Scientist: The target is the cell division protein SepF from an unclassified Candidatus Altiarchaeales archaeon, possibly just one domain: MGVLDIFSGGKPGREEEIDINEFLEGISHVDEDTAKAWVEVMKLERAEDVDSITSKLEANNIVVIDISPMLKNKEGIKKSVMELKKVCLEIDGDIGRVSSHQIIAVPEGMRVRKS

The starting binder is this nanobody: EVQLQASGGGFVQPGGSLRLSCAASGYTLSRDSMGWFRQAPGKEREFVSAISRYDPSDTYYADSVKGRFTISRDNSKNTVYLQMNSLRAEDTATYYCAPFLDGWDPYDEDDYLYWGQGTQVTVSS

In silico complex, binder last:
Amino acid sequence: MGVLDIFSGGKPGREEEIDINEFLEGISHVDEDTAKAWVEVMKLERAEDVDSITSKLEANNIVVIDISPMLKNKEGIKKSVMELKKVCLEIDGDIGRVSSHQIIAVPEGMRVRKS
Amino acid sequence: EVQLQASGGGFVQPGGSLRLSCAASGYTLSRDSMGWFRQAPGKEREFVSAISRYDPSDTYYADSVKGRFTISRDNSKNTVYLQMNSLRAEDTATYYCAPFLDGWDPYDEDDYLYWGQGTQVTVSS
Repeated sequence: MGVLDIFSGGKPGREEEIDINEFLEGISHVDEDTAKAWVEVMKLERAEDVDSITSKLEANNIVVIDISPMLKNKEGIKKSVMELKKVCLEIDGDIGRVSSHQIIAVPEGMRVRKS
Repeated sequence: EVQLQASGGGFVQPGGSLRLSCAASGYTLSRDSMGWFRQAPGKEREFVSAISRYDPSDTYYADSVKGRFTISRDNSKNTVYLQMNSLRAEDTATYYCAPFLDGWDPYDEDDYLYWGQGTQVTVSS
């Protein structure tokens, strides 16, 4: 049982999609006290949450953002994502979508890509 | 604040060609996946074409335009192009460009972040 058991939540032989929240929870528990940076898992519940997310990005952290609390407010989601894209551009980071309800913002020097 | 500007529309006869451009001020389009939609009077806005920010060969087309339209991008000019050939009367519409995040559905209008001003394409004899 190596480090991979912590990260996946899945079992050997599975080929299903990884639940990104479950995967990220495993990563965040590895060694929080000595981490050089964090992957923050946050929710977008209101427009004001953009400020909290921005603070994490400016501290050089990755933020995975659950937009499910705002799914019925598509205009609010789009406005918040636009604000986060401006922040990411300013810090030379990036923002992208990782699933139907999850967006990822990354700090300086990182990029989001689909493989 | 962010201003998307679609341009290059005009009047053209059936069988003609136009090249549309999508540019932005205050924002870097080369870091966005971009799509084109169109809307004719009295109709819903419909998907036309899209291109990935990472791979210029990763392109998408509505069936109605496949083989006639070509999307491309020039990151040095911060511009996305739509080359429209063999134009038909049913291509008459206002054409809009918009960014979307990768991993979303490029065919779904609701997965596009915001819309700028469109450019009118009129195909008429």

How does it sit?

Colleague: All structures and outcomes here are computed, and none has been tested experimentally. Numbering runs sequentially along each chain, without an antibody scheme. In CDR1, Y27 and D32 meet target helix residue K85, while R31 pairs with target D94. In CDR2, R53 also pairs with D94, and Y54 rests on target R113. CDR3 lies along the target strand at G96 and R97 and reaches the helix at K78 and V81.

Scientist: What about D to E at position 110 with Y to T at 112? D110 grazes target K74 and K78, and Y112's backbone hydrogen-bonds to K78.

Colleague: The modelled interface is essentially unchanged, so the starting design stays. E110 forms a salt bridge with K74, and T112 keeps the backbone bond, which needs no particular side chain.

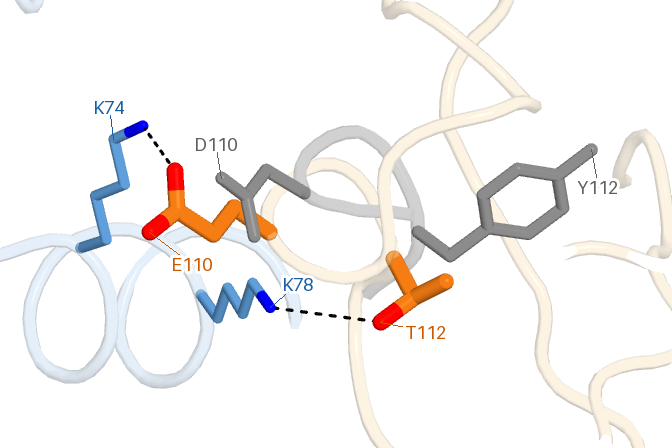
D to E at 110 and Y to T at 112 near target K74 and K78, with old side chains gray, new ones orange and target residues blue. Only one of the repeated predictions is pictured each time, with dashes for its possible hydrogen bonds; the text follows the consensus of the predictions, so the two can differ.

Scientist: And Y to F at position 27, which lies against target K85 and L89?

Colleague: The modelled interface improves, making this the best design so far. F27 packs against K85 alone. Dropping the hydroxyl may suit the lysine's hydrocarbon stem, though the contacts offer no clear explanation.

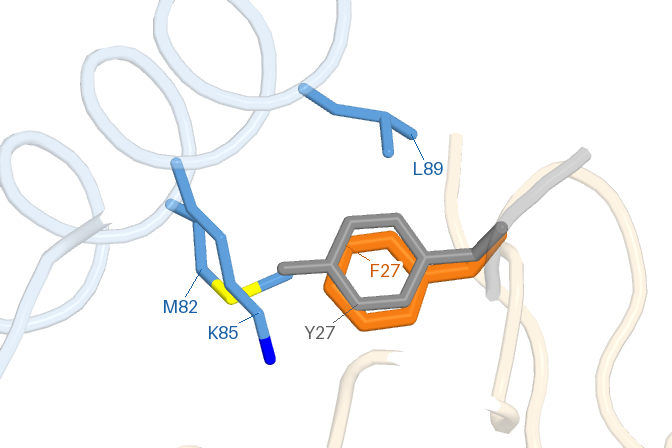
Y to F at 27, with target M82, K85 and L89.

Scientist: Next is G to I at position 103 with L to A at 113. G103 only brushes target R97, while L113 covers target V81, M82 and K85.

Colleague: The modelled interface improves greatly, and both mutations carry forward. The pose shifts: I103 settles against target I77, K78 and V81, A113 touches M82, and binder L101 moves onto K78 and M82. Isoleucine probably covers a hydrophobic helix face that glycine cannot, and alanine may make room, but their contributions aren't separated.

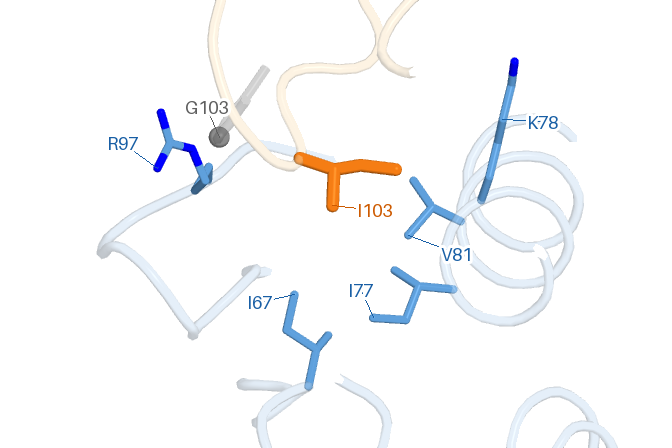
G to I at 103, with the old binder laid onto the new pose, by target I67, I77, K78, V81 and R97.

Scientist: What of D to S at both 32 and 55? D32 has a salt bridge to target K85, and D55 has no stable contact.

Colleague: This variant's modelled interface deteriorates sharply. S32 hardly reaches K85, and S55 stays off the target. The lost charge pair is the likelier cause.

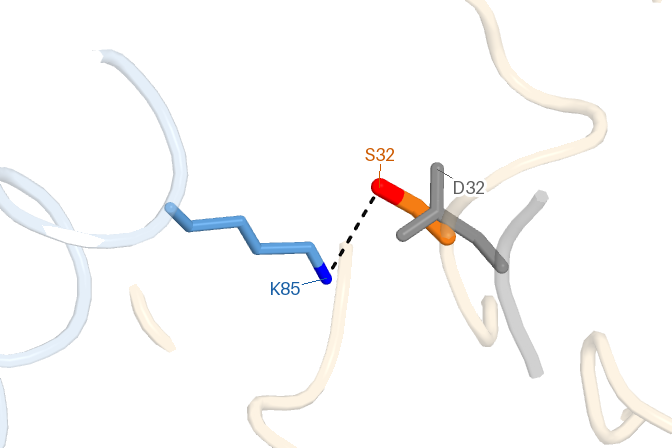
D to S at 32, beside target K85.

Scientist: Take L to Q at position 101 and I to E at 103. The leucine rests on target K78 and M82, the isoleucine on I77, K78 and V81.

Colleague: A large deterioration follows, with no reliable placement of the nanobody. Despite the lysines nearby, this patch presumably favors nonpolar partners, since burying an amide or carboxylate costs its contact with water.

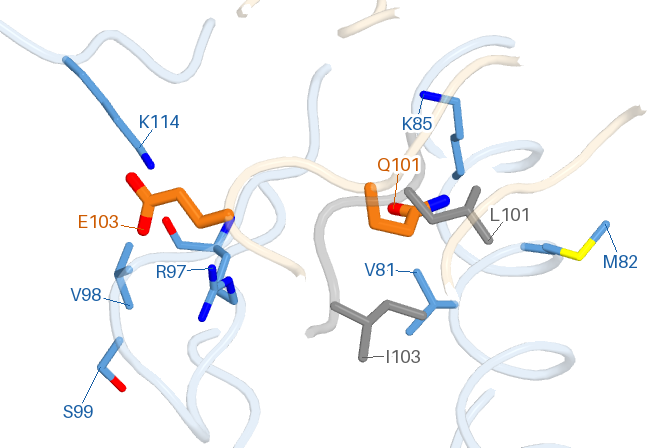
L to Q at 101 and I to E at 103, overlaid on the earlier pose near target V81, M82, K85 and R97.

Scientist: Suppose D to S at 32 comes with Y to R at 54. D32 pairs with target K85, and Y54 lies across target V112, R113 and K114.

Colleague: The modelled interface deteriorates severely, leaving no trustworthy pose. Arginine would bring positive charge to an already positive loop, although losing D32 might be enough.

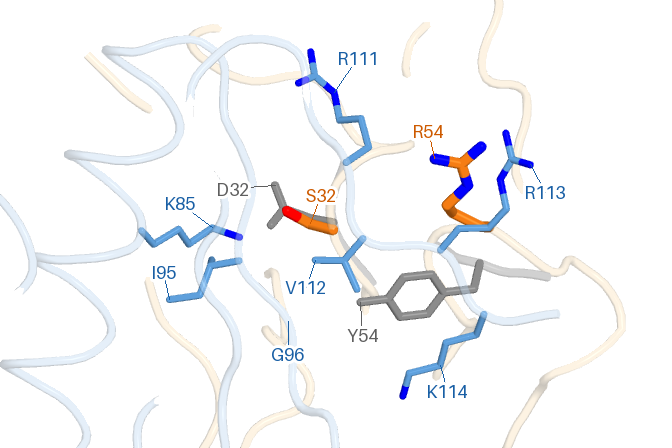
Y to R at 54 and D to S at 32, overlaid on the earlier pose near target K85, R111, V112, R113 and K114.

Scientist: Then what does D to S at 32, the partner of target K85, do alone?

Colleague: By itself it makes the modelled interface deteriorate greatly. S32 hydrogen-bonds to K85, and binder D110 loses a salt bridge to target K74. In this setting, a neutral hydroxyl seems a poor substitute for the charge.

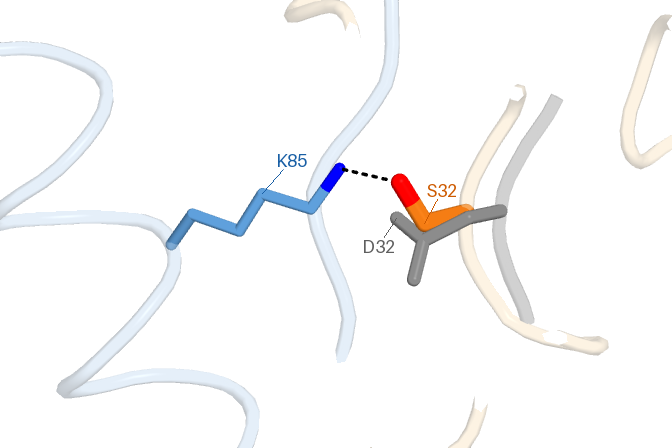
D to S at 32, with target K85.

Scientist: And S to D at position 33, which has no lasting target contact?

Colleague: Here the modelled interface deteriorates markedly. D33 makes no contact either, yet binder Y54 leaves target V112 and binder I103 leaves target I77. The effect looks indirect, perhaps through loop shape.

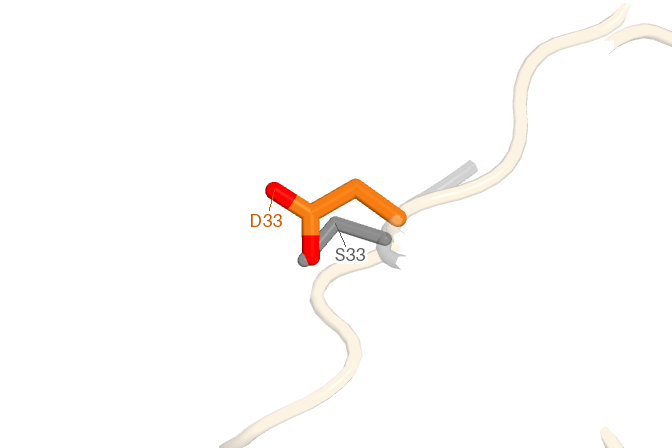
S to D at 33, with no target residue close enough to draw.

Scientist: Consider F to Y at 27, D to S at 32 and S to D at 33 together. Of these, only D32 now holds a steady contact, with target K85.

Colleague: The deterioration is large, and the nanobody finds no dependable pose. Moving the aspartate along by one residue apparently doesn't replace its role here.

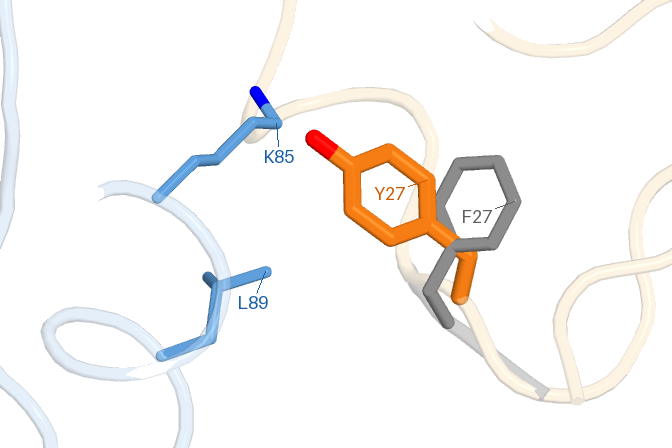
F to Y at 27, overlaid on the earlier pose near target K85 and L89.

Scientist: What about D to S at 32 and S to D at 33 with F to G at 100? D32 pairs with target K85, while S33 and F100 lack steady contacts.

Colleague: The modelled interface improves, and all three mutations join the best design so far. S32 hydrogen-bonds to K85 and G100 skims it. Binder R31 gains a backbone bond to K85, and binder D102 and I103 gain hydrogen bonds to target R97. Removing the bulky ring may let the loops accommodate two mutations that each did harm alone, but G100 is never tried by itself.

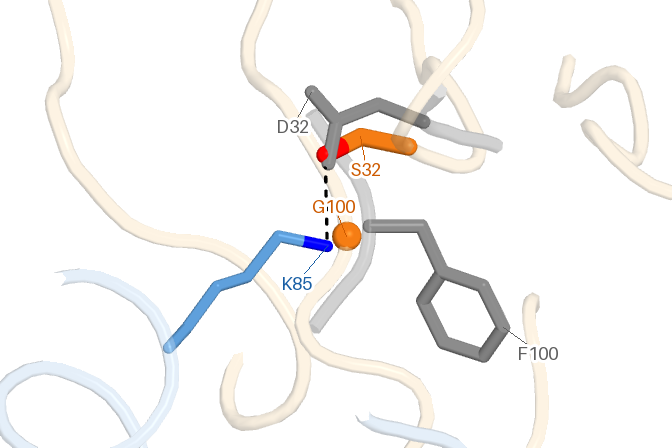
D to S at 32 and F to G at 100, near target K85.

Scientist: Now R to P at 31, Y to S at 54 and D to S at 108. R31 touches target K85, L89, G93, D94 and R111. Y54 covers target V112 to K114, and D108 pairs with target K74.

Colleague: The modelled interface deteriorates substantially. P31 just grazes K85, and neither serine holds a contact. Salt bridges and aromatic packing vanish together, so the blame can't be assigned to one mutation.

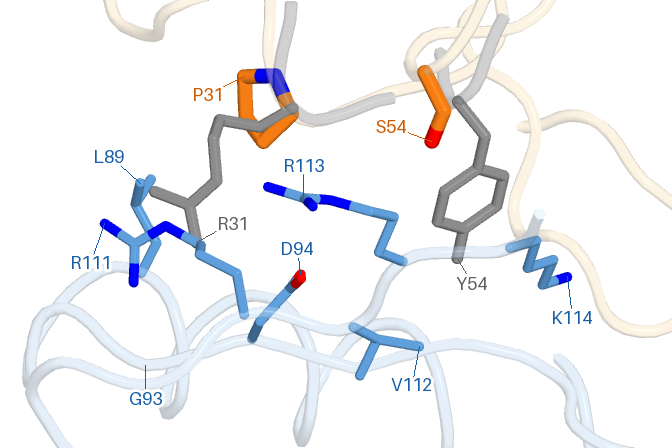
R to P at 31 and Y to S at 54, near target L89, G93, D94 and R111 to K114.

Scientist: How about R to I at 31, Y to F at 54 and D to I at 110? R31 pairs with target D94 among its contacts, Y54 covers the same loop, and D110 pairs with target K74.

Colleague: That brings a large deterioration. F54 preserves the loop packing, but I31 keeps only target L89, and I110 rests on target K78. The lost salt bridges are the likely cost, as isoleucine cannot satisfy these charged partners.

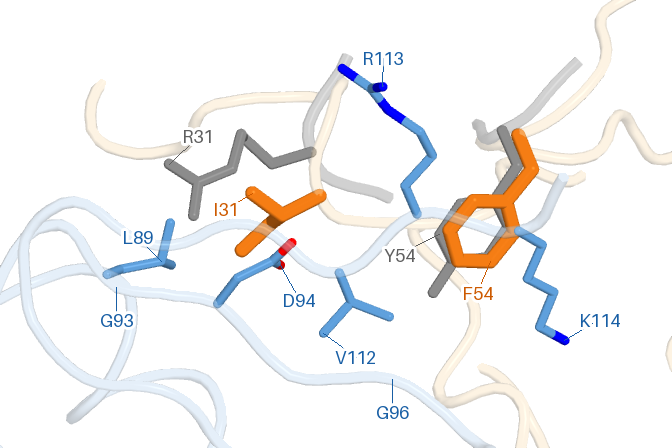
R to I at 31 and Y to F at 54, near target L89, G93, D94 and V112 to K114.

Scientist: And P to G at position 56, a CDR2 residue with no stable target contact?

Colleague: The modelled interface deteriorates. G56 stays clear too, but neighboring contacts rearrange: binder R31 trades target D94 for D92, and binder Y54 leaves target V112. Proline's rigidity may help position the loop.

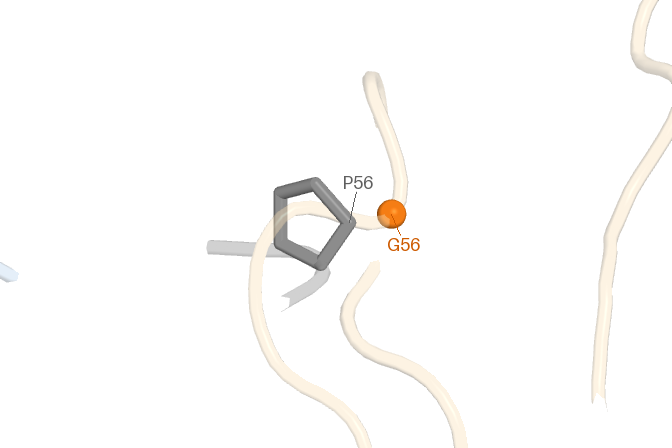
P to G at 56, with no target residue near enough to show.

Scientist: Take F to Y at 27, G to F at 100 and I to G at 103. F27 brushes target K85 and L89, and G100 brushes K85. I103 packs on target I77 and V81, and its backbone bonds to R97.

Colleague: The modelled interface deteriorates heavily. Y27 rests on L89, and F100 still only grazes K85. G103 retains the backbone bond but loses the helix packing. That fits a role for isoleucine, though the restored ring at 100 could also matter.

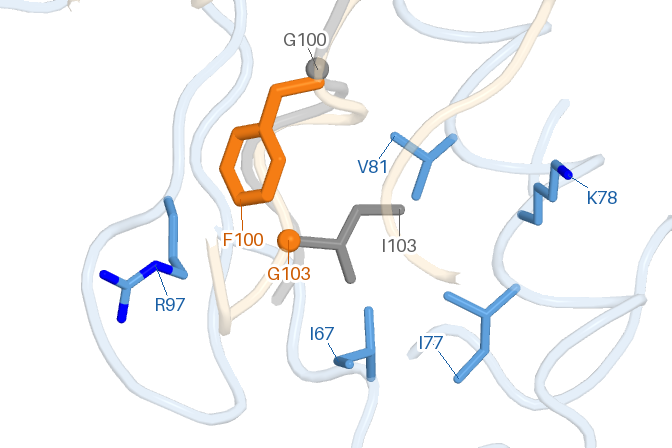
I to G at 103 and G to F at 100, near target I67, I77, K78, V81 and R97.

Scientist: What about F to Y at 27 with D to S at 55? F27 lightly touches target K85 and L89, and D55 has no steady partner.

Colleague: With this pair the modelled interface improves, giving a new best design so far. Y27 merely skims K85 and S55 makes no stable contact, so the contacts don't explain the gain. Since phenylalanine was favored earlier, the preference at 27 may depend on context.

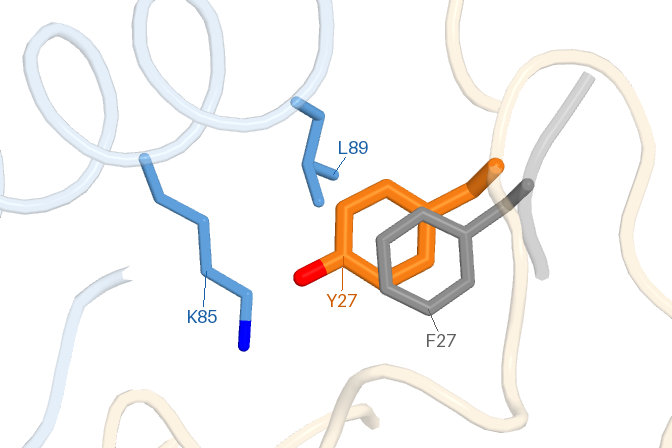
F to Y at 27, beside target K85 and L89.

Scientist: And R to W at position 53? R53 pairs with target D94 and hydrogen-bonds to the backbone of target I95, though it sits near the like-charged K85.

Colleague: The modelled interface deteriorates drastically, and no convincing pose remains. Tryptophan cannot form that salt bridge, and its bulk probably fits the strand edge poorly.

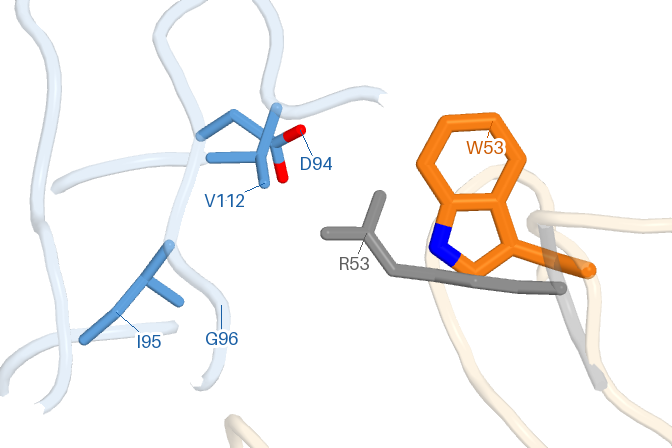
R to W at 53, overlaid on the earlier pose near target D94, I95, G96 and V112.

Scientist: Which design comes out best overall?

Colleague: The one carrying S32, D33, S55, G100, I103 and A113, with tyrosine restored at 27. Its modelled interface is confidently placed and greatly improved over the start: EVQLQASGGGFVQPGGSLRLSCAASGYTLSRSDMGWFRQAPGKEREFVSAISRYSPSDTYYADSVKGRFTISRDNSKNTVYLQMNSLRAEDTATYYCAPGLDIWDPYDEDDYAYWGQGTQVTVSS

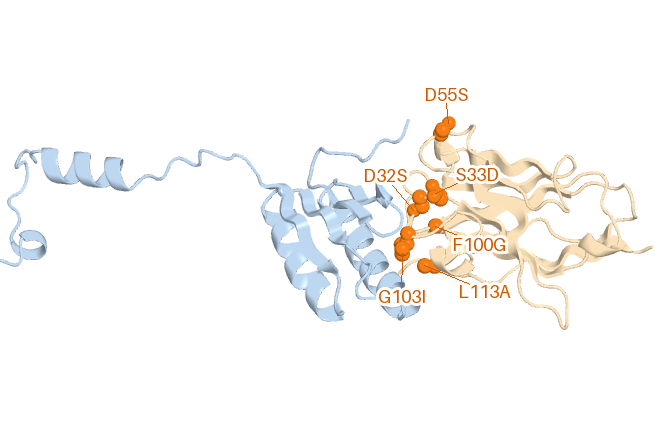
The final complex, with the target pale blue, the binder pale orange and side chains differing from the start as orange spheres.

Scientist: So what does this target want from a binder?

Colleague: The predictions favor hydrophobic CDR3 side chains against the target's helical face: L101 on K78 and M82, I103 on I77 and V81, and W104 on I67, L71, K74 and I77. Around them, binder aspartates meet positive target residues, with D108 and D110 at K74, D105 at R97 and D102 at K114. They also favor arginines at binder positions 31 and 53 for target D94, and an aromatic ring at 54 for the V112 to K114 loop.

They argue against polar residues at 101 and 103 together, against stripping those charge pairs, and against swapping P56 for glycine. Avoid S32 or D33 alone, since they are favored only together and alongside G100.